Biochemist: The target is the medium subunit of a Clostridium propanediol utilization dehydratase, or possibly one domain of it: MDQSVLVERITQLVIEELKNNNKVSLDNLFQRAIEEKEAEIGDGKDEVVIGISPTFNQEVKQTLSGANHKDVIKEIVAGIEEEGLKARVIKVFTSADVAFIGKEAATLSGSGIGIGLQAKGTAVIHQKDLYPLSNLELFPQAPLIDLKTYRNIGKNAAKYAKLDNPIPIRVKSDCMSRPKFQVKAALFHIKDTEKVVRGAKSIEISLEELI

The starting binder is an antibody Fv: VH: QVQLQQSGADLVRPGASVKLSCTASGFSITSLPMHWVKQRPEQGLEWIGRIDPGNGDTKYAPKFQDKATLTADTSSNTAYLQLSSLTSEDTAVYYCGRDLVPYSWGQGTTLTVSS VL: DIVMTQSQKLMSTSVGDRVSITCKASQIIINDLAWYQQKPGQSPKPLIYLAFLRNTGVPDRFTGSGSGTDFTLTINNVQSDDLADYFCLQDYDDRWTFGAGTKLELK

Structure prediction before any mutation:
């Protein structure tokens, strides 16, 4: 990375952190500037964008169902590729809410189809023309979502991108009523909400480095 | 900050009963289950049981079913372990611990059962 | 009844090394696994909960991994202060079950 580009990028990150009234860590900002590329709107209609929450595969490494985050992404990507489309991964910092993460992914997707994914494993299939709190499919019961289901989420997202009418994926709904799972879900979610930065740009995540 | 303060060391005779205490600060004991653990000298950790102070529900390891009684006083934010019919096998350090997020343990109470 | 097995009872290491301590559950416990450190005469100190989340004050050189039945505590850049007994604990079935422990000592 050219030194002048690096300096400009660090300056913008500092300005964003100060505007958002966040604590500024110079070491953290240097690391972000070196490793991060701002996510751009895709131009290919053959793509699905996967939006991940701030702590996905970093501080939080597994979903509530015990699936490793790298394996979750591998399966979603496999499902998308099985339907003949390509996947991109972005990290979203402006919200920890799965619907807003999914909307961001859909907005940056050339097909207009995106997947939102929280660190705890809650997922959404979204479309750029829907209201942020809407969705094509919602998967709120993270403890019940296994790797096979994540693969099917990728398949269905790709089918929506092709303007097909896929059969919606069914997931049981009763697990989240148990108090222990509610406590665990809150713990995972707090990790994501602690890293929300209002106004921060989404970043591209290298699929080769992630998988 | 979360702390669990246990009662001091105790020396008791065989056949007696004892009640050990564990007082929480920085959180309400009604929010999460409270657990009790036994550790004999040079031995591993043994789970005694847990109490949900919000509703008084208890669960015990089979070994301690007839030995231990768990209670809680929510007004004093304190959990209790009562041990009955003490023998030399009950000589150990006893710990209280909070369930989940993040786990916190008391400093331990040494119980000595000696004639 | 869930049994937690720590197959190594003793591990010898040097300051600066990377060590991995394993724990195996007799059935799937998803990520309901915690790691504890205990030094002689002290209470157990919580390190890791939910298989991979560090407790407050625990250095980044301690990491937890695994899910299902096979779990690992990794200590990078071992310090002399890290020499202790390490226990796993499961809380999946509303009970606590402990591994027998792994003692970490200097060569």
């Amino acid at each position: 990375m050219d030194q002048s580009v690096l300096v400009e990028r660090i300056t913008q990150l500092v300005i964003e952190e100060l505007k958002n009234n966040n604590k500024v860590s110079l070491d953290n900002l240097f690391q972000r500037a070196i490793e991060e590329k701002e996510a751009e709107i895709g131009d290919g209609k053959d793509e699905v964008v996967i939006g991940i929450s701030p702590t996905f595969n970093q501080e939080v490494k597994q979903t509530l169902s015990g699936a490793n985050h790298k394996d979750v992404i591998k399966e979603i990507v496999a499902g998308i590729e099985e339907e003949g489309l390509k996947a991109r991964v972005i990290k979203v910092f402006t919200s920890a809410d799965v619907a807003f993460i999914g909307k961001e992914a859909a907005t940056l997707s050339g097909s207009g189809i995106g997947i939102g994914l929280q660190a705890k494993g809650t997922a959404v299939i979204h479309q750029k023309d829907l209201y942020p709190l809407s969705n094509l499919e919602l998967f709120p019961q993270a403890p019940l979502i296994d790797l096979k289901t994540y693969r099917n989420i990728g398949k269905n997202a790709a089918k929506y991108a092709k303007l097909d009418n896929p059969i919606p994926i069914r997931v049981k709904s009763d697990c989240m009523s148990r108090p222990k799972f509610q406590v665990k879900a809150a713990l995972f979610h707090i990790k994501d909400t602690e890293k929300v930065v209002r106004g921060a740009k989404s970043i591209e995540i290298s699929l080769e480095e992630l998988i | 900050q979360v702390q669990l303060q246990q009662s001091g060391a105790d020396l008791v005779r065989p056949g007696a009963s004892v009640k050990l205490s564990c007082t929480a600060s920085g959180f309400s004991i009604t929010s999460l289950p409270m657990h009790w653990v036994k550790q004999r000298p040079e031995q591993g950790l043994e789970w005694i049981g847990r109490i949900d102070p919000g509703n008084g529900d208890t669960k015990y390891a089979p070994k301690f079913q007839d030995k231990a009684t768990l209670t809680a006083d929510t007004s004093s934010n304190t959990a209790y372990l009562q041990l009955s019919s003490l023998t030399s096998e009950d000589t150990a350090v006893y710990y209280c611990g909070r369930d989940l997020v993040p786990y916190s343990w008391g400093q331990g109470t040494t119980l000595t059962v000696s004639s | 009844d869930i049994v937690m097995t720590q197959s190594q009872k003793l591990m010898s290491t040097s300051v600066g090394d990377r060590v991995s301590i394993t724990c195996k559950a007799s059935q799937i416990i998803i990520n309901d696994l915690a790691w504890y450190q205990q030094k002689p005469g002290q209470s157990p100190k919580p390190l890791i909960y939910l298989a991979f989340l560090r407790n407050t004050g625990v250095p980044d050189r301690f990491t937890g991994s695994g899910s299902g039945t096979d779990f690992t505590l990794t200590i990078n850049n071992v310090q002399s202060d890290d020499l202790a007994d390490y226990f796993c604990l499961q809380d999946y079935d509303d009970r606590w079950t402990f591994g027998a422990g792994t003692k970490l000592e200097l060569k």

Where is the site?

Structural biologist: It combines a helical stretch, Pro179 to Lys191, with loop residues between Glu59 and Asn68. H: and L: mark the binder's heavy and light chains, each numbered sequentially; target residues have no prefix. All structures here are computed, and every effect comes from comparing predicted interfaces rather than from measurement.

Biochemist: Will the target be bound less tightly after L:L50A, L:F52V, L:L53N and L:D91S?

Structural biologist: Yes, far less tightly in the prediction, with no reliable pose. L:Leu50 and L:Phe52 normally cover Phe188, while L:Asp91 pairs with Lys180. Losing hydrophobic bulk and charge together probably costs too much, so the start remains the working design.

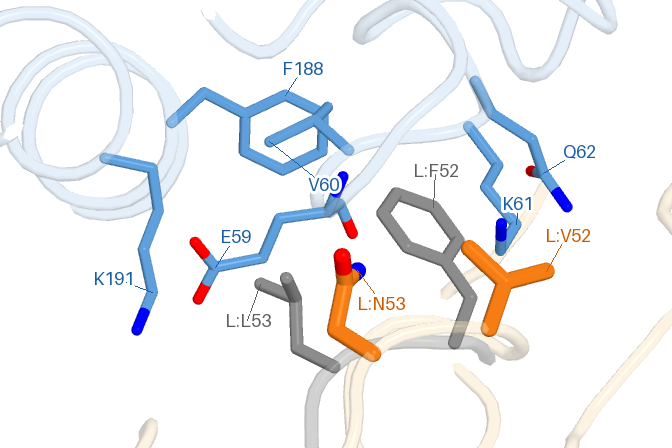
L:F52V and L:L53N, laid onto the earlier pose near Val60 and Phe188, with old side chains gray, new ones orange and target residues blue. The close-ups each come from a single predicted structure, whose polar contacts are dashed; a bond that most other predictions lack is treated as absent in the text.

Biochemist: Would L:I30V help or hurt the interaction?

Structural biologist: Neither, really, as modelled. This CDR-L1 position rests against Ser65 either way, so isoleucine's extra carbon seems dispensable. The working design keeps isoleucine.

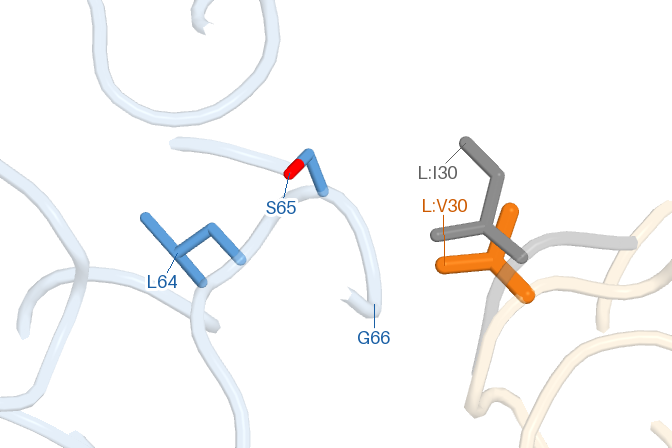
L:I30V beside Leu64, Ser65 and Gly66.

Biochemist: How do H:D99E and L:A51I alter the interaction?

Structural biologist: They are predicted to enhance it, and this candidate becomes the working design. The longer glutamate in CDR-H3 just reaches Lys180, while L:Ile51 grazes Gln62 as alanine does. L:Asn31 trades its Gln62 hydrogen bond for one to the Leu64 backbone, and L:Ser67 leaves Gly66. Charge attraction may contribute, but neither substitution is isolated.

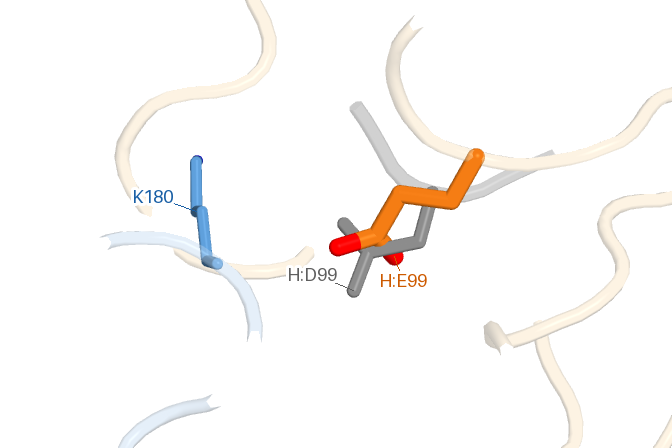
H:D99E with Lys180.

Biochemist: Is it correct that H:S31L outperforms the working design?

Structural biologist: No, predicted performance is on par. Neither residue holds a steady target contact from this CDR-H1 position. Packing appears elsewhere, including H:Leu32 on Val183, without a net benefit, so serine stays.

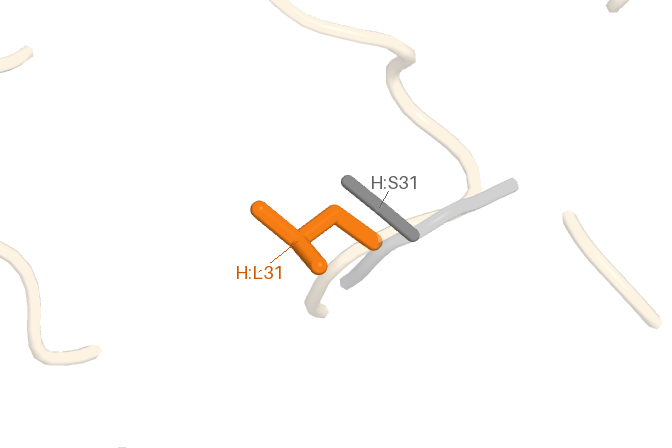
H:S31L, with no target residue close enough to draw.

Biochemist: Will binding be looser after L:I30D and L:N31D?

Structural biologist: Much looser, the model predicts, and the pose becomes uncertain. In the working design L:Ile30 lies against Ser65, and L:Asn31 hydrogen-bonds to Lys184 and the backbone of Thr63 and Leu64. Aspartate cannot donate hydrogen bonds as the amide does, which may matter here. Both are dropped.

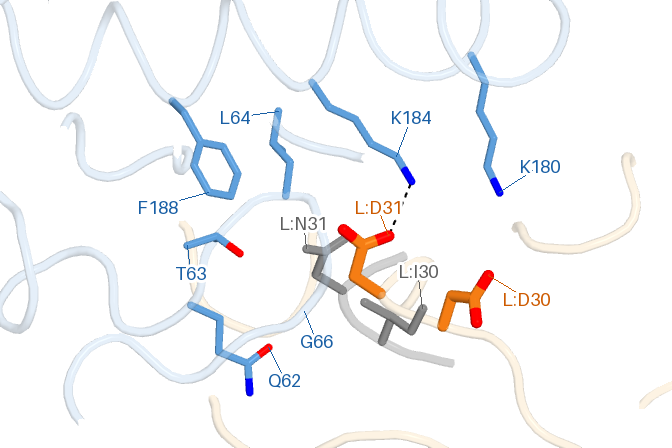
L:N31D and L:I30D near Thr63, Leu64 and Lys184.

Biochemist: Would H:L100A, H:V101F, L:Y49I and L:L50Q help or hurt?

Structural biologist: Hurt, severely, in the prediction, leaving no dependable pose. H:Leu100 ordinarily sits against Lys180 and Val183, and the other three original residues meet Leu187. Shrinking one, reshaping two and making another polar plausibly spoils the fit to this hydrophobic patch. None is kept.

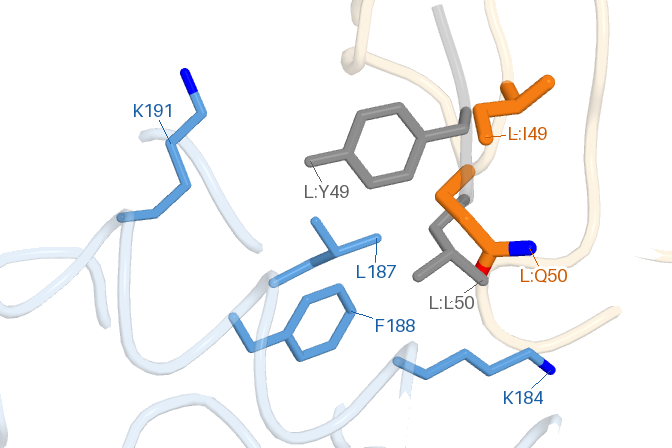
L:L50Q and L:Y49I by Lys184, Leu187, Phe188 and Lys191.

Biochemist: What does L:I30G do to the interaction?

Structural biologist: It diminishes the computed interaction. The Ser65 contact disappears, as do the bonds from L:Asn31 to the Thr63 and Leu64 backbone; a new backbone bond from L:Arg54 to Lys191 does not compensate. Since valine is tolerated, a branched side chain may steady this loop where flexible glycine cannot. Isoleucine stays.

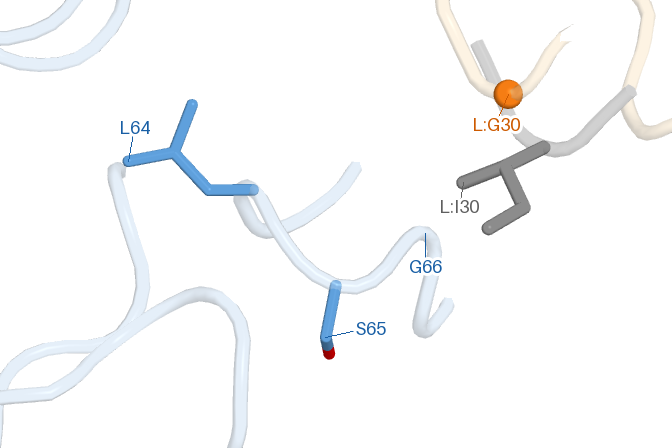
L:I30G beside Leu64, Ser65 and Gly66.

Biochemist: Does the candidate with L:I51Y and L:Y92F outperform the working design?

Structural biologist: No, it is predicted to underperform badly, without a settled pose, and is discarded. The original residues only brush Gln62 and Lys180, respectively, so the contacts do not explain the drop.

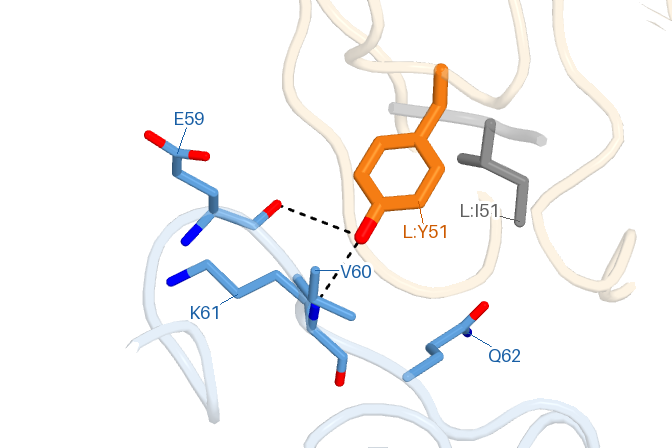
L:I51Y near Glu59, Val60, Lys61 and Gln62.

Biochemist: Is the target held less tightly after L:Y49M, L:L50I, L:I51V and L:L53V?

Structural biologist: Yes, the expected hold is far weaker, although most contacts survive. L:Met49 still meets Leu187, and L:Ile50 still meets Lys184, Leu187 and Phe188. L:Val53 keeps Lys191 but loses Phe188, and L:Asn31 loses the Leu64 backbone. All four remain hydrophobic, suggesting that shape matters too. The working design stands.

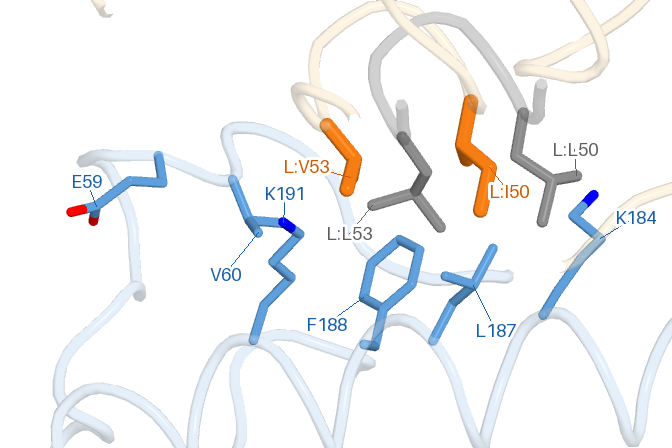
L:L50I and L:L53V against Leu187, Phe188 and Lys191.

Biochemist: Would L:I30F and L:D32L help or hurt?

Structural biologist: Hurt greatly, by the prediction, and no clear pose emerges. L:Asp32 forms salt bridges with Lys180 and Lys184, which leucine cannot do, and phenylalanine may crowd the space by Ser65. Either could be responsible; neither is retained.

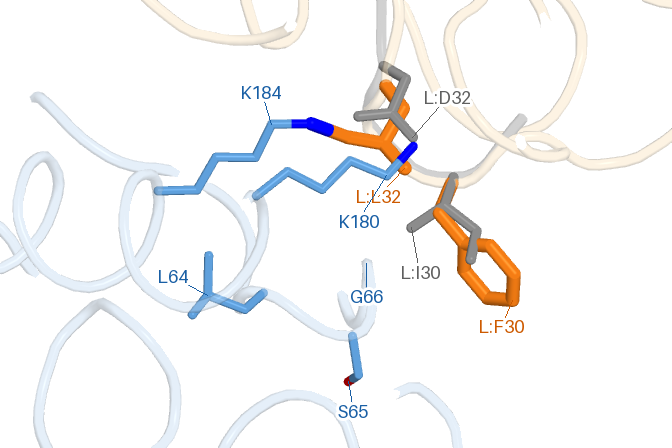
L:I30F and L:D32L near Ser65, Lys180 and Lys184.

Biochemist: How do H:E99W, H:V101W, L:L53W and L:D94Y change the interaction?

Structural biologist: The modelled interaction is sharply diminished, with no trustworthy placement. Large rings replace acids near Lys180 and Arg178, and smaller side chains against Leu187, Phe188 and Lys191. Crowding and lost charge attraction are both plausible. The candidate is set aside.

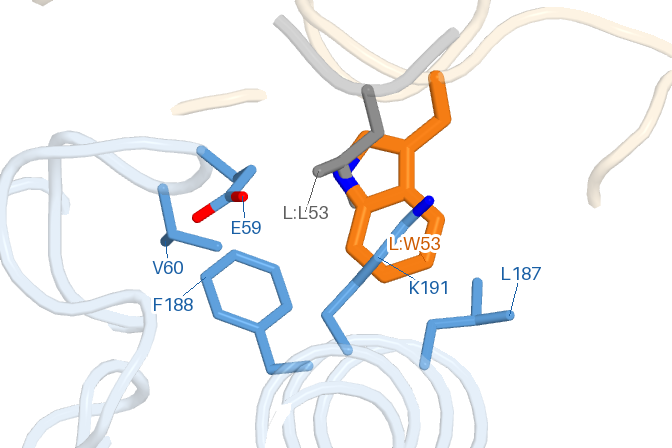
L:L53W near Val60, Phe188 and Lys191.

Biochemist: Is it fair to say that H:V101M, L:N31F, L:Y49V and L:F52E beat the working design?

Structural biologist: No, they fall far behind in the prediction, which cannot place the binder with confidence. L:Phe31 lacks asparagine's hydrogen-bonding amide, and L:Glu52 puts charge where a ring lies on Val60, Gln62 and Phe188. The other two alter residues touching Leu187, so the cause is unresolved. None carries forward.

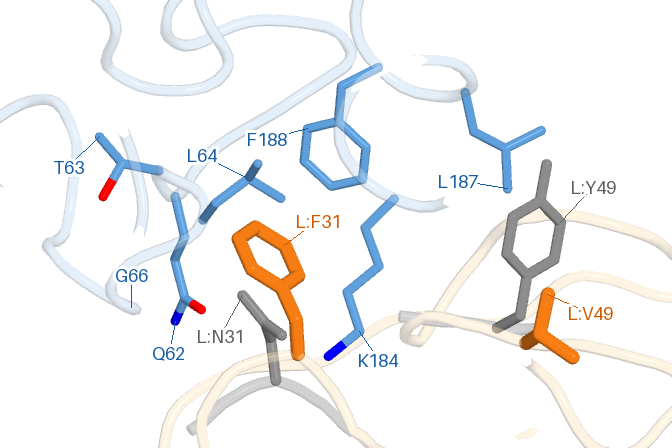
L:N31F and L:Y49V near Thr63, Lys184 and Leu187.

Biochemist: Will binding be less tight after H:S31L, H:P53A, H:V101A and L:L50F?

Structural biologist: No, it is predicted to be tighter, making this the working design. L:Phe50 covers Lys184, Leu187 and Phe188 as leucine does, perhaps more fully. H:Ala101 gives up Leu187, H:Leu31 skims Pro179, and H:Ala53, like proline, has no steady contact. H:Glu99 now forms a salt bridge with Lys180 while L:Asp32 loses its own. H:Leu32 gains Val183, and L:Asn31 swaps Leu64 for Gln62. No single substitution can take the credit.

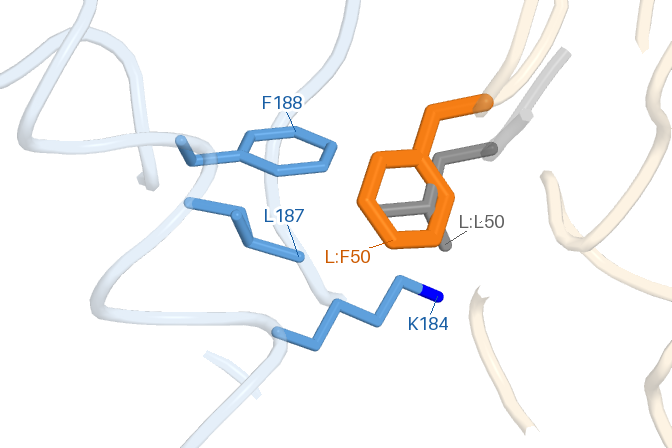
L:L50F against Lys184, Leu187 and Phe188.

Biochemist: Would H:Y103L help or hurt?

Structural biologist: Help, according to the model, so it joins the working design. Tyrosine only grazes Leu187 and leucine makes no lasting contact, so the contacts leave the gain unexplained. An effect on the shape of CDR-H3 is conceivable.

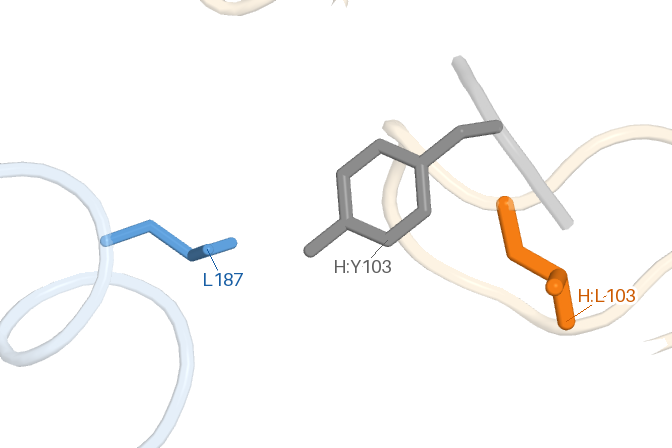
H:Y103L near Leu187.

Biochemist: How do L:N31D and L:Y49F affect the interaction?

Structural biologist: They greatly diminish it in the prediction, the pose is unreliable, and both are rejected. L:Tyr49 has only glancing contact with Leu187 and Lys191, whereas L:Asn31 bonds to Gln62, Lys184 and the Thr63 backbone. Losing that amide is the likelier cause, though it is never changed alone.

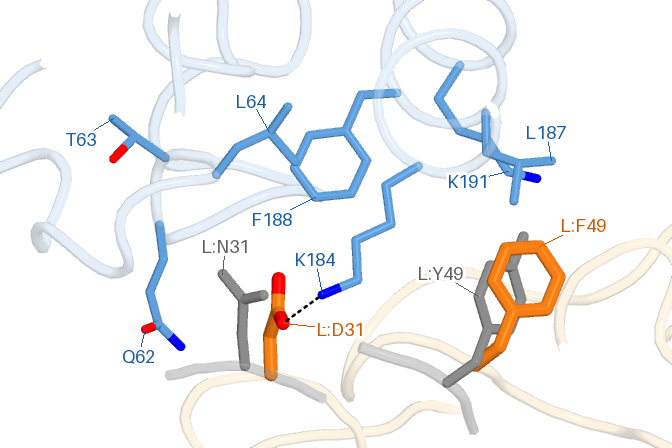
L:N31D and L:Y49F near Gln62, Thr63, Lys184 and Leu187.

Biochemist: Which design is best overall?

Structural biologist: The one carrying H:S31L, H:P53A, H:D99E, H:V101A, H:Y103L, L:L50F and L:A51I. Its interface is confidently modelled, and its predicted binding is far better than the start's: VH: QVQLQQSGADLVRPGASVKLSCTASGFSITLLPMHWVKQRPEQGLEWIGRIDAGNGDTKYAPKFQDKATLTADTSSNTAYLQLSSLTSEDTAVYYCGRELAPLSWGQGTTLTVSS VL: DIVMTQSQKLMSTSVGDRVSITCKASQIIINDLAWYQQKPGQSPKPLIYFIFLRNTGVPDRFTGSGSGTDFTLTINNVQSDDLADYFCLQDYDDRWTFGAGTKLELK

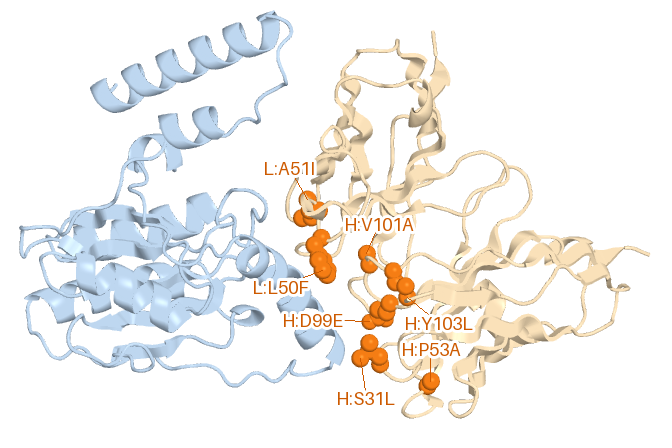
The final complex, target pale blue and binder pale orange, with side chains that differ from the start as orange spheres.

Biochemist: So what does this target want from a binder?

Structural biologist: The predictions favor hydrophobic cover for the helical stretch: H:Leu32 and H:Leu100 over Val183, H:Pro102 on Leu187, and L:Phe50 across Leu187 and Phe188. L:Phe52 spans Phe188 and the loop from Val60 to Gln62, with L:Leu53 alongside on Val60 and Lys191.

They also favor acids at the lysines, H:Glu99 for Lys180 and L:Asp32 for Lys184, and an amide, L:Asn31, linking Lys184 to the loop. The backbones of L:Gly66 and L:Asp91 add hydrogen bonds to Gln62 and Lys180. Beside Ser65, isoleucine or valine suits L:30, while glycine fares worse.

The predictions discourage replacing L:Asn31, removing those acids, putting small or polar residues at L:50 and L:52, or adding several bulky rings at once. These cautions come from combined substitutions, so each is tentative for any single position.